User: The target is an acylphosphatase from Virgibacillus: MITNIMVSGIVQGVGFRYATKQRAEVLNLKGYATNNADGTVSIRVDGENEQIQRFITEITNNPTQFGRVDHIDVSTINTKEDYHGFSIK

The starting binder is a nanobody: QVQLVESGGGSVQAGGSLRLSCAASGTTLSTYTVGWFRQAPGKEREGVAALSDKYGLTYYADSVKGRFTVSLDNAKNTVYLQMNSLKPEDTALYYCAAVKRWSSRIYLEQNYDYWGQGTQVTVSA

Co-folded model of the target and the binder:
Amino acid sequence: MITNIMVSGIVQGVGFRYATKQRAEVLNLKGYATNNADGTVSIRVDGENEQIQRFITEITNNPTQFGRVDHIDVSTINTKEDYHGFSIK
Amino acid sequence: QVQLVESGGGSVQAGGSLRLSCAASGTTLSTYTVGWFRQAPGKEREGVAALSDKYGLTYYADSVKGRFTVSLDNAKNTVYLQMNSLKPEDTALYYCAAVKRWSSRIYLEQNYDYWGQGTQVTVSA
């Protein structure tokens, strides 16, 4: 089961994906973050549920110095993808 | 099919408390976001609180922050809305609703797939 997160706000061009990767690595979470054409960021994350909950809180409340998270959408998807780290795509 | 049933409504004097219940059948609420909505006479239905146990997220409308608390009893498959320090403007028909995702706009009724029938709350001065 993969947690899918869509983030909007000031989240592109402000180091948000890099900060997200660093936080995911600290929390032992795998997946990726990628910029979307509409200015949002898509995040897929896999790992222990408590760590995923903490990750959501951290990226929402402390995104970056110049970033701001205005909205998130969170869902669970059923996929066979297996992530071996957290990457920026 | 997911079915939601609200209970616990009633009449109370201002300053009082009520606890509403949203019991579910056909599903496990811990995997859903459960939202509480209310509709006062002559007004549009508004989201007042929501809980996603799965994602560890809550929402409260500004008008109820610090007075209302949403919680889940997983063993009873029931979500509660504890309403304290009630005011006459809290008078409304209260609904619970459910959906298998979270949104920062979780207060919008169009995000929800399943709805209960409503329970009336009346707060007298």
């Amino acid at each position: 089961m993969i947690t899918n997160i869509m983030v909007s706000g000031i989240v592109q061009g402000v180091g948000f994906r890099y900060a997200t990767k660093q936080r995911a690595e600290v929390l032992n979470l795998k997946g990726y973050a990628t910029n979307n054409a509409d200015g949002t960021v898509s995040i897929r994350v896999d790992g222990e549920n408590e760590q995923i909950q903490r990750f959501i809180t951290e990226i929402t409340n402390n995104p970056t110095q110049f970033g701001r998270v205005d909205h998130i959408d969170v869902s669970t998807i059923n996929t066979k993808e297996d992530y071996h780290g957290f990457s920026i795509k | 099919q997911v079915q939601l049933v609200e209970s616990g409504g009633g009449s109370v004097q201002a300053g009082g408390s009520l606890r509403l219940s949203c019991a579910a059948s056909g599903t496990t609420l811990s995997t859903y976001t459960v939202g509480w909505f209310r509709q006062a006479p002559g007004k549009e239905r508004e989201g007042v609180a929501a809980l996603s146990d799965k994602y560890g997220l809550t929402y409260y409308a500004d008008s109820v922050k610090g007075r209302f608390t949403v919680s889940l009893d997983n063993a009873k498959n029931t979500v509660y809305l504890q309403m304290n320090s009630l005011k006459p403007e809290d008078t409304a028909l209260y609904y619970c609703a459910a959906v298998k995702r979270w949104s920062s706009r979780i207060y919008l009724e169009q995000n929800y797939d399943y709805w209960g029938q409503g329970t009336q709350v009346t707060v007298s001065a």

Where does it sit?

Reply: Its CDR2 and CDR3 loops meet a site made of the target's helical residues Asn49, Gln53, Ile56 and Thr57 and strand residues Thr3 and Asp70 through Thr76. Numbering is sequential along each chain, with no antibody scheme. Every structure, and every verdict on binding, is computed rather than measured. Each step mutates the parent, meaning the best binder so far.

User: Take glycine 56 to glutamine with serine 104 to alanine. Gly56 grazes target Gln53, while Ser104 rests on target His71 and hydrogen-bonds to target Ile72 through both backbone and side chain. Does the pair reduce predicted binding?

Reply: Yes, it reduces it sharply, and no reliable pose emerges. Alanine lacks the hydroxyl and glutamine may crowd CDR2, but either could be responsible.

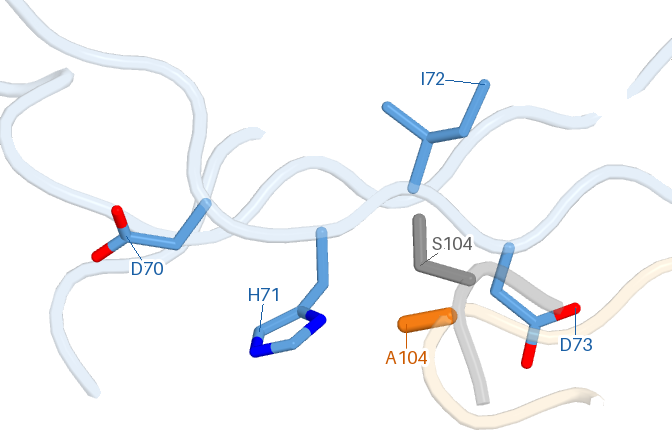
Serine 104 to alanine near target His71 and Ile72, with the old side chain gray, the new one orange and target residues blue. Dashes in these pictures mark polar contacts in a single prediction; only those that persist from model to model count as bonds in the text.

User: Arg105 in CDR3 lies against target His71 and hydrogen-bonds to it. Rate arginine 105 to tryptophan as positive, negative or null for predicted affinity.

Reply: Positive, most likely, so this becomes the parent. Tryptophan keeps the packing without the hydrogen bond. At target Asp73, binder Arg101 gains a salt bridge while binder Ser103 loses a hydrogen bond. The benefit may come from that exchange as much as from the new ring.

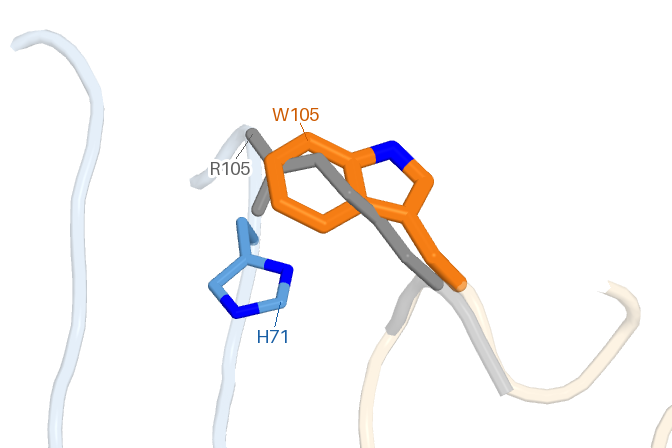
Arginine 105 to tryptophan beside target His71.

User: Trp102 touches target Ile72 and pairs backbones with target Val74; Ser103 only brushes target His71, Ile72 and Asp73. Is predicted binding enhanced by tryptophan 102 to lysine with serine 103 to phenylalanine?

Reply: No, greatly diminished, with no dependable pose. Swapping a broad ring for a flexible, charged chain may unsettle the backbone pairing, though the phenylalanine could also contribute.

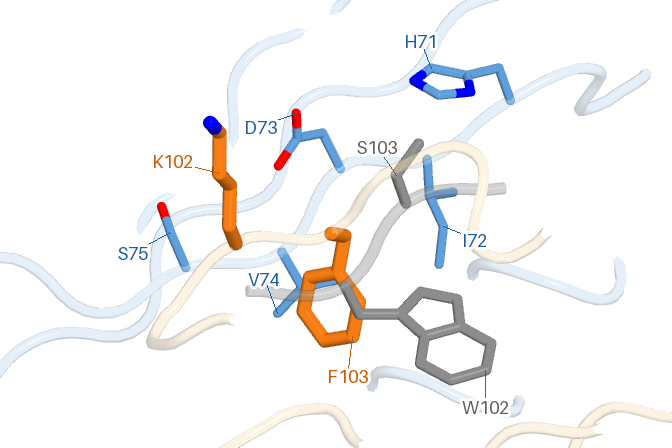
Tryptophan 102 to lysine and serine 103 to phenylalanine, overlaid on the parent's pose by target Ile72, Asp73 and Val74.

User: In CDR2, Tyr55 covers target Ile56, Val74 and Ser75 and hydrogen-bonds to target Thr76. Leu57 also meets target Ile56. Does tyrosine 55 to glycine with leucine 57 to phenylalanine improve or worsen modelled binding?

Reply: It worsens it badly, and the binder cannot be placed with confidence. Glycine plausibly leaves a hydrophobic patch uncovered, although its effect isn't separated from the larger residue at 57.

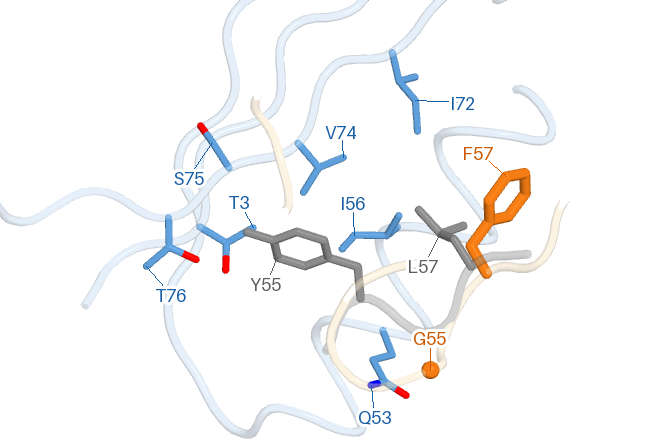
Tyrosine 55 to glycine and leucine 57 to phenylalanine, overlaid on the parent's pose near target Ile56 and Val74.

User: Consider aspartate 53 to glycine with tyrosine 55 to arginine. The backbone of binder Asp53 bonds to target Gln53, and Tyr55 covers that same patch. Is the variant predicted to bind better than, worse than or the same as the parent?

Reply: Far worse, with no trustworthy pose. Arginine brings charge to a largely nonpolar surface, and glycine may loosen the loop. Either might be enough.

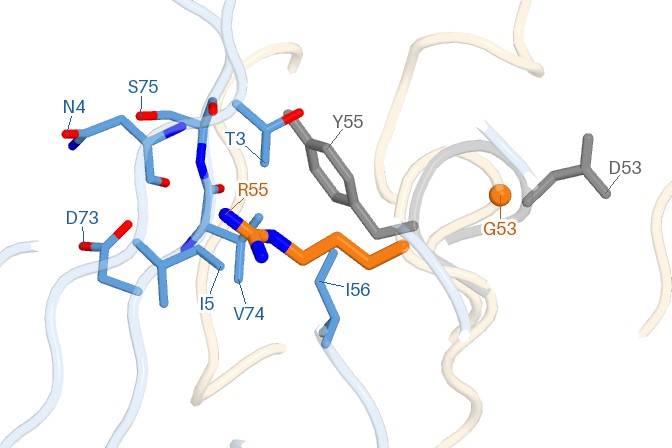
Aspartate 53 to glycine and tyrosine 55 to arginine, overlaid on the parent's pose near target Ile56 and Val74.

User: Leu57 touches target Ile56, and Trp102 meets target Ile72 and Val74. Does leucine 57 to isoleucine with tryptophan 102 to tyrosine reduce predicted binding?

Reply: Yes, severely, and the placement becomes uncertain. Both mutations are conservative, which suggests that at least one position needs a particular shape.

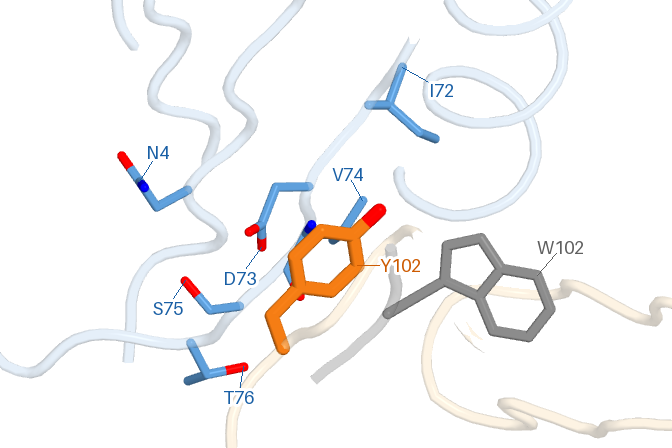
Tryptophan 102 to tyrosine, overlaid on the parent's pose by target Ile72 and Val74.

User: Ser104 sits on target His71 and bonds twice to the backbone of target Ile72. How would you rate serine 104 to threonine for predicted affinity?

Reply: Strongly negative, most likely. The packing and the backbone-to-backbone bond survive, but the side-chain bond to target Ile72 disappears. The extra methyl group probably keeps the hydroxyl from lining up.

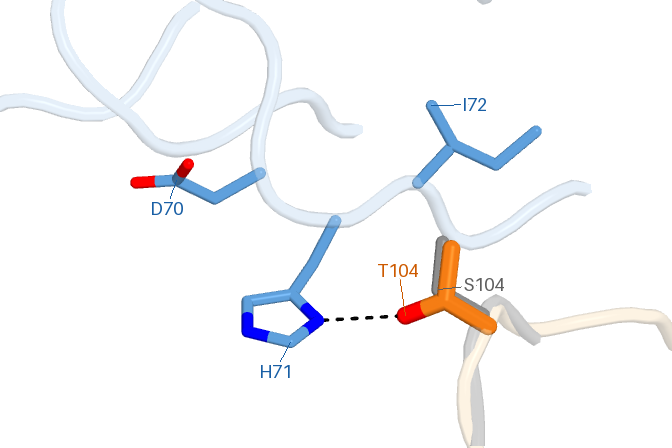
Serine 104 to threonine beside target Asp70, His71 and Ile72.

User: Trp102 lies along target Ile72 and Val74, and Trp105 against target His71. Is modelled binding enhanced by tryptophan 102 to alanine with tryptophan 105 to threonine?

Reply: No, heavily diminished, without a credible pose. Removing both large rings probably strips support from CDR3, though their shares can't be told apart.

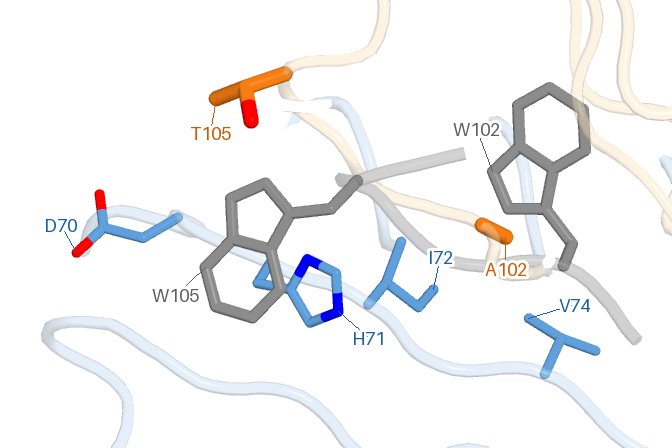
Tryptophan 102 to alanine and tryptophan 105 to threonine near target His71, Ile72 and Val74.

User: Trp102 and Ser104 pair backbones with target Val74 and Ile72, respectively. Can you tell me whether tryptophan 102 to valine with serine 104 to lysine improves or worsens predicted binding?

Reply: It worsens it greatly, leaving no settled pose. Both residues that pair with the strand change at once: valine offers much less surface, and lysine is probably too long to replace serine.

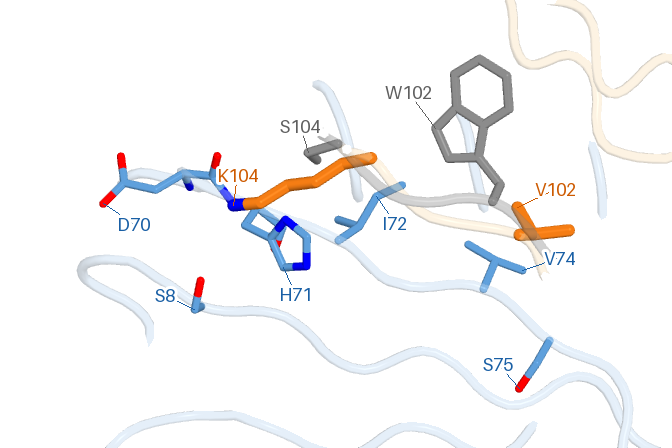
Tryptophan 102 to valine and serine 104 to lysine, overlaid on the parent's pose along target His71, Ile72 and Val74.

User: Arg101 forms a salt bridge with target Asp73, and Ser104 bonds to target Ile72. With arginine 101 to lysine and serine 104 to proline, is predicted binding better, worse or the same?

Reply: Much worse, and no pose is convincing. Lysine keeps the charge, whereas proline has neither a hydroxyl nor a backbone NH to donate. That makes proline the likelier cause, though it isn't isolated.

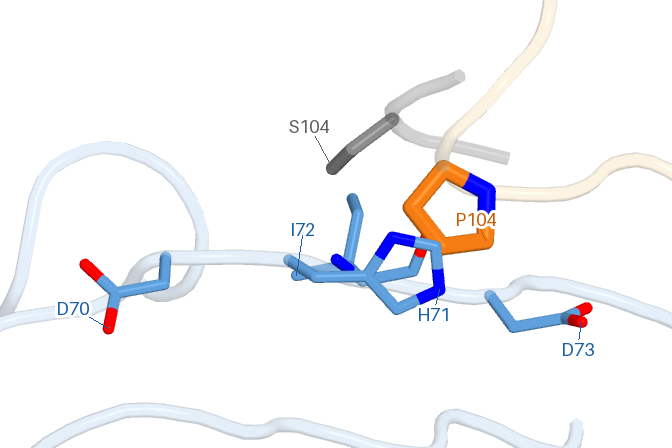
Serine 104 to proline, overlaid on the parent's pose near target His71 and Ile72.

User: Tyr55 covers target Ile56, Val74 and Ser75 and hydrogen-bonds to target Thr76, while Lys100 has no lasting contact. Does tyrosine 55 to phenylalanine with lysine 100 to glutamine reduce predicted binding?

Reply: No, it increases it, and both mutations join the parent. Phe55 keeps the packing and now rests against target Thr76 without hydrogen bonds, while Gln100 just reaches target Ser75. The ring seems to matter more than the hydroxyl, but the gain could come from either mutation.

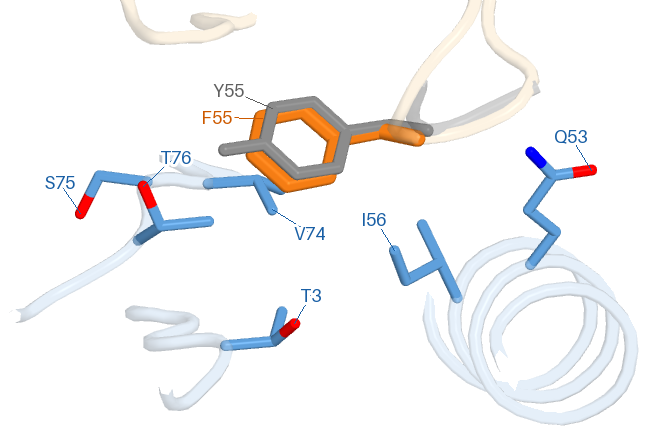
Tyrosine 55 to phenylalanine among target Ile56, Val74, Ser75 and Thr76.

User: Trp102 still touches target Ile72 and pairs with target Val74. Rate tryptophan 102 to tyrosine, on its own, for predicted affinity.

Reply: Very negative, most likely, with no reliable placement. Even another aromatic fails to substitute, so tryptophan's larger double ring may hold the loop in shape for strand pairing.

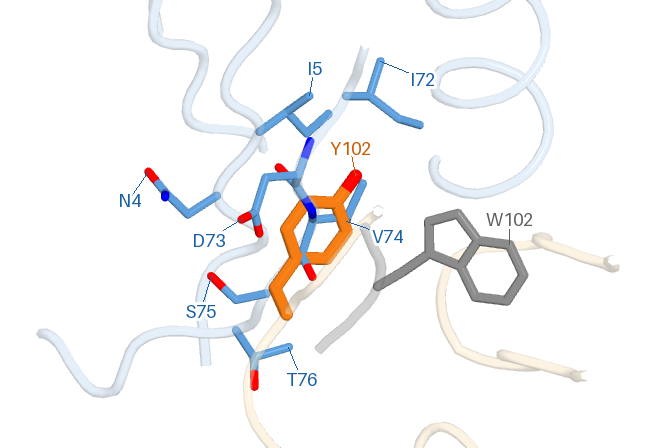
Tryptophan 102 to tyrosine, overlaid on the parent's pose beside target Ile72, Asp73 and Val74.

User: Ser104 keeps its contact with target His71 and both bonds to target Ile72. Is predicted binding enhanced by serine 104 to arginine?

Reply: No, greatly diminished. Arg104 still touches target His71 and makes a backbone hydrogen bond to target Asp73, but both bonds to Ile72 go. Binder Leu57 gains contact with target Ile72, while binder Lys54 loses its bond to target Asn49 and binder Trp105 leaves target His71. The long side chain apparently shifts the whole interface.

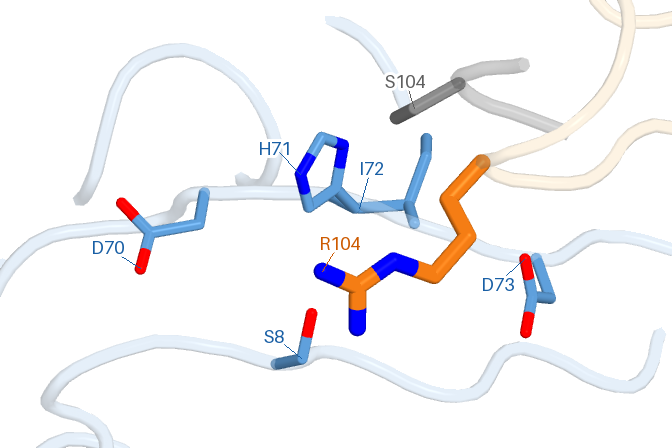
Serine 104 to arginine near target His71, Ile72 and Asp73.

User: Leu57 meets target Ile56; Arg101 bridges to target Asp73 and leans on target Ser75. Does leucine 57 to phenylalanine with arginine 101 to glycine improve or worsen modelled binding?

Reply: It worsens it drastically, and the pose is unresolved. Glycine cannot make the salt bridge and phenylalanine may crowd the helix, so there are two plausible causes.

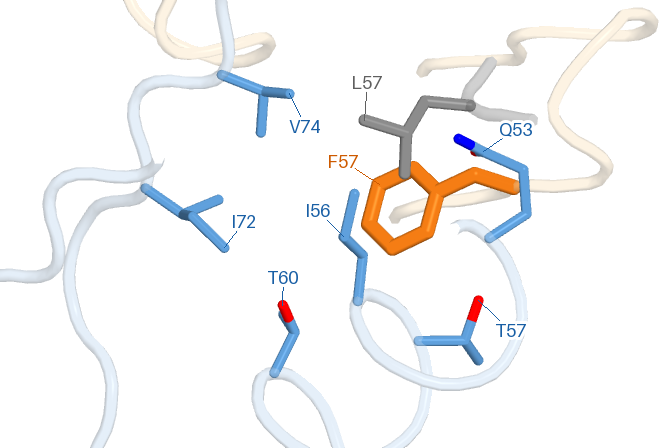
Leucine 57 to phenylalanine near target Gln53, Ile56 and Thr57.

User: Arg101 contacts target Asp73 and Ser75, and Ser103 skims target Ile72 and Asp73. Is arginine 101 to tyrosine with serine 103 to tyrosine predicted to be better, worse or the same?

Reply: Far worse, with no clear pose. Two bulky, neutral rings probably suit the target's aspartate poorly, though neither is tried alone.

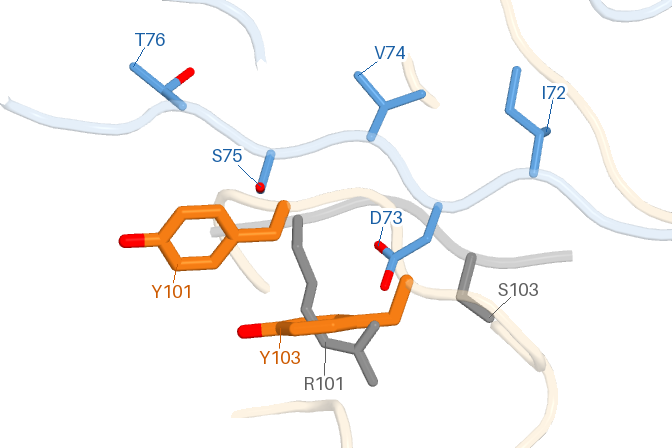
Arginine 101 to tyrosine and serine 103 to tyrosine near target Asp73 and Ser75.

User: Leu57 has one partner, target Ile56. Does leucine 57 to tryptophan reduce predicted binding?

Reply: Yes, steeply, and no firm pose remains. With the mutation isolated, a poor fit against the helix is a reasonable inference. The variants carrying phenylalanine or isoleucine here are consistent with that, but include other mutations.

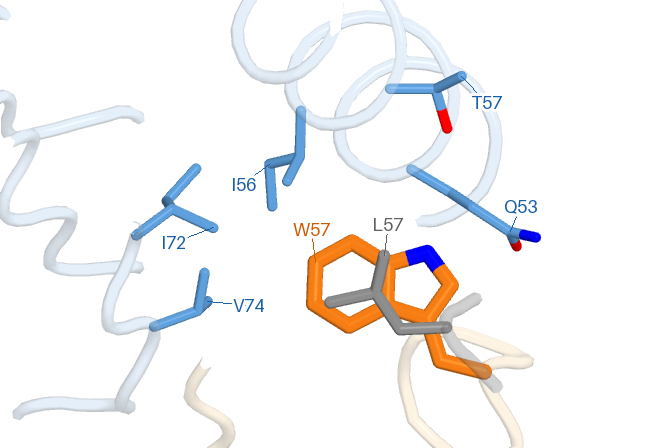
Leucine 57 to tryptophan near target Gln53, Ile56 and Thr57.

User: Ser103 lightly touches target Ile72 and Asp73, and Trp105 rests on target His71. Rate serine 103 to arginine with tryptophan 105 to leucine for predicted affinity.

Reply: Positive, most likely, and both are kept. Arg103 lies against target Asp73 and forms a second salt bridge to it, alongside binder Arg101. Leu105 has no persistent contact, and binder Trp102 loses its packing on target Ile72 while still pairing with Val74. The added charge pairing plausibly outweighs those losses, though neither mutation is tested separately.

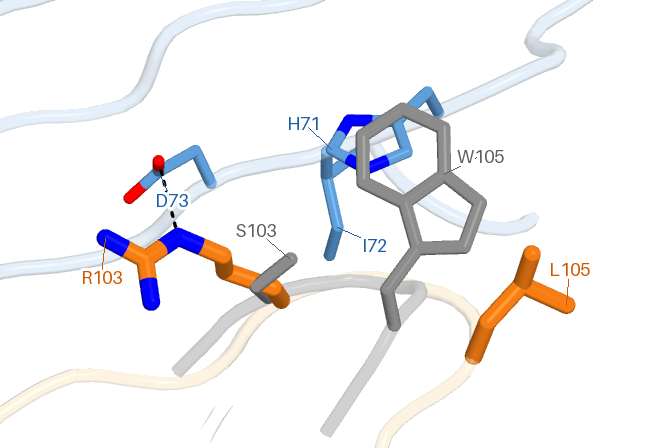
Serine 103 to arginine and tryptophan 105 to leucine near target His71, Ile72 and Asp73.

User: Which design is best overall?

Reply: That last variant, which is predicted to bind far better than the start and has a confidently modelled interface. It carries Phe55, Gln100, Arg103 and Leu105: QVQLVESGGGSVQAGGSLRLSCAASGTTLSTYTVGWFRQAPGKEREGVAALSDKFGLTYYADSVKGRFTVSLDNAKNTVYLQMNSLKPEDTALYYCAAVQRWRSLIYLEQNYDYWGQGTQVTVSA

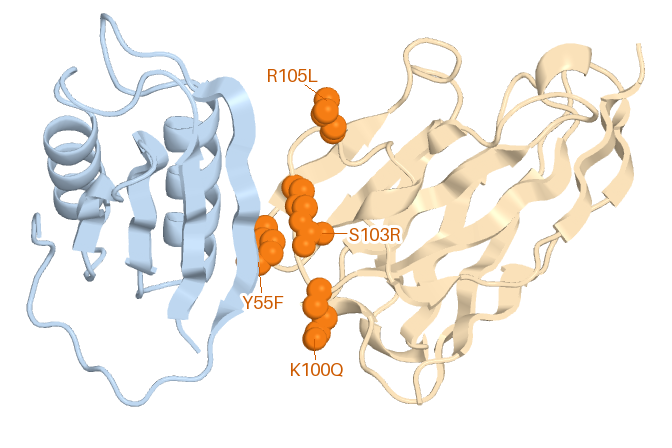
The final complex, with the target pale blue, the binder pale orange and side chains that differ from the start as orange spheres.

User: What does this target want from a binder?

Reply: The predictions favor a CDR3 that pairs with the target's strand, with binder Trp102 opposite Val74 and binder Ser104 opposite Ile72. Position 102 appears to need tryptophan, and 104 a small, unbranched side chain with a hydroxyl. Binder arginines at 101 and 103 suit target Asp73, while 105 need not touch the target.

In CDR2, they favor an aromatic ring at 55 over target Ile56 and Val74, with no hydroxyl required, and leucine at 57 against target Ile56. The backbone of binder Asp53 bonds to target Gln53, and that of binder Lys54 to target Asn49 and Gln53.

The clearest things to avoid are tryptophan at 57, tyrosine at 102, and threonine or arginine at 104, each predicted to be very costly alone. Losing the ring at 55, replacing Arg101 or putting an aromatic at 103 also looks unfavorable, though that evidence comes only from paired mutations.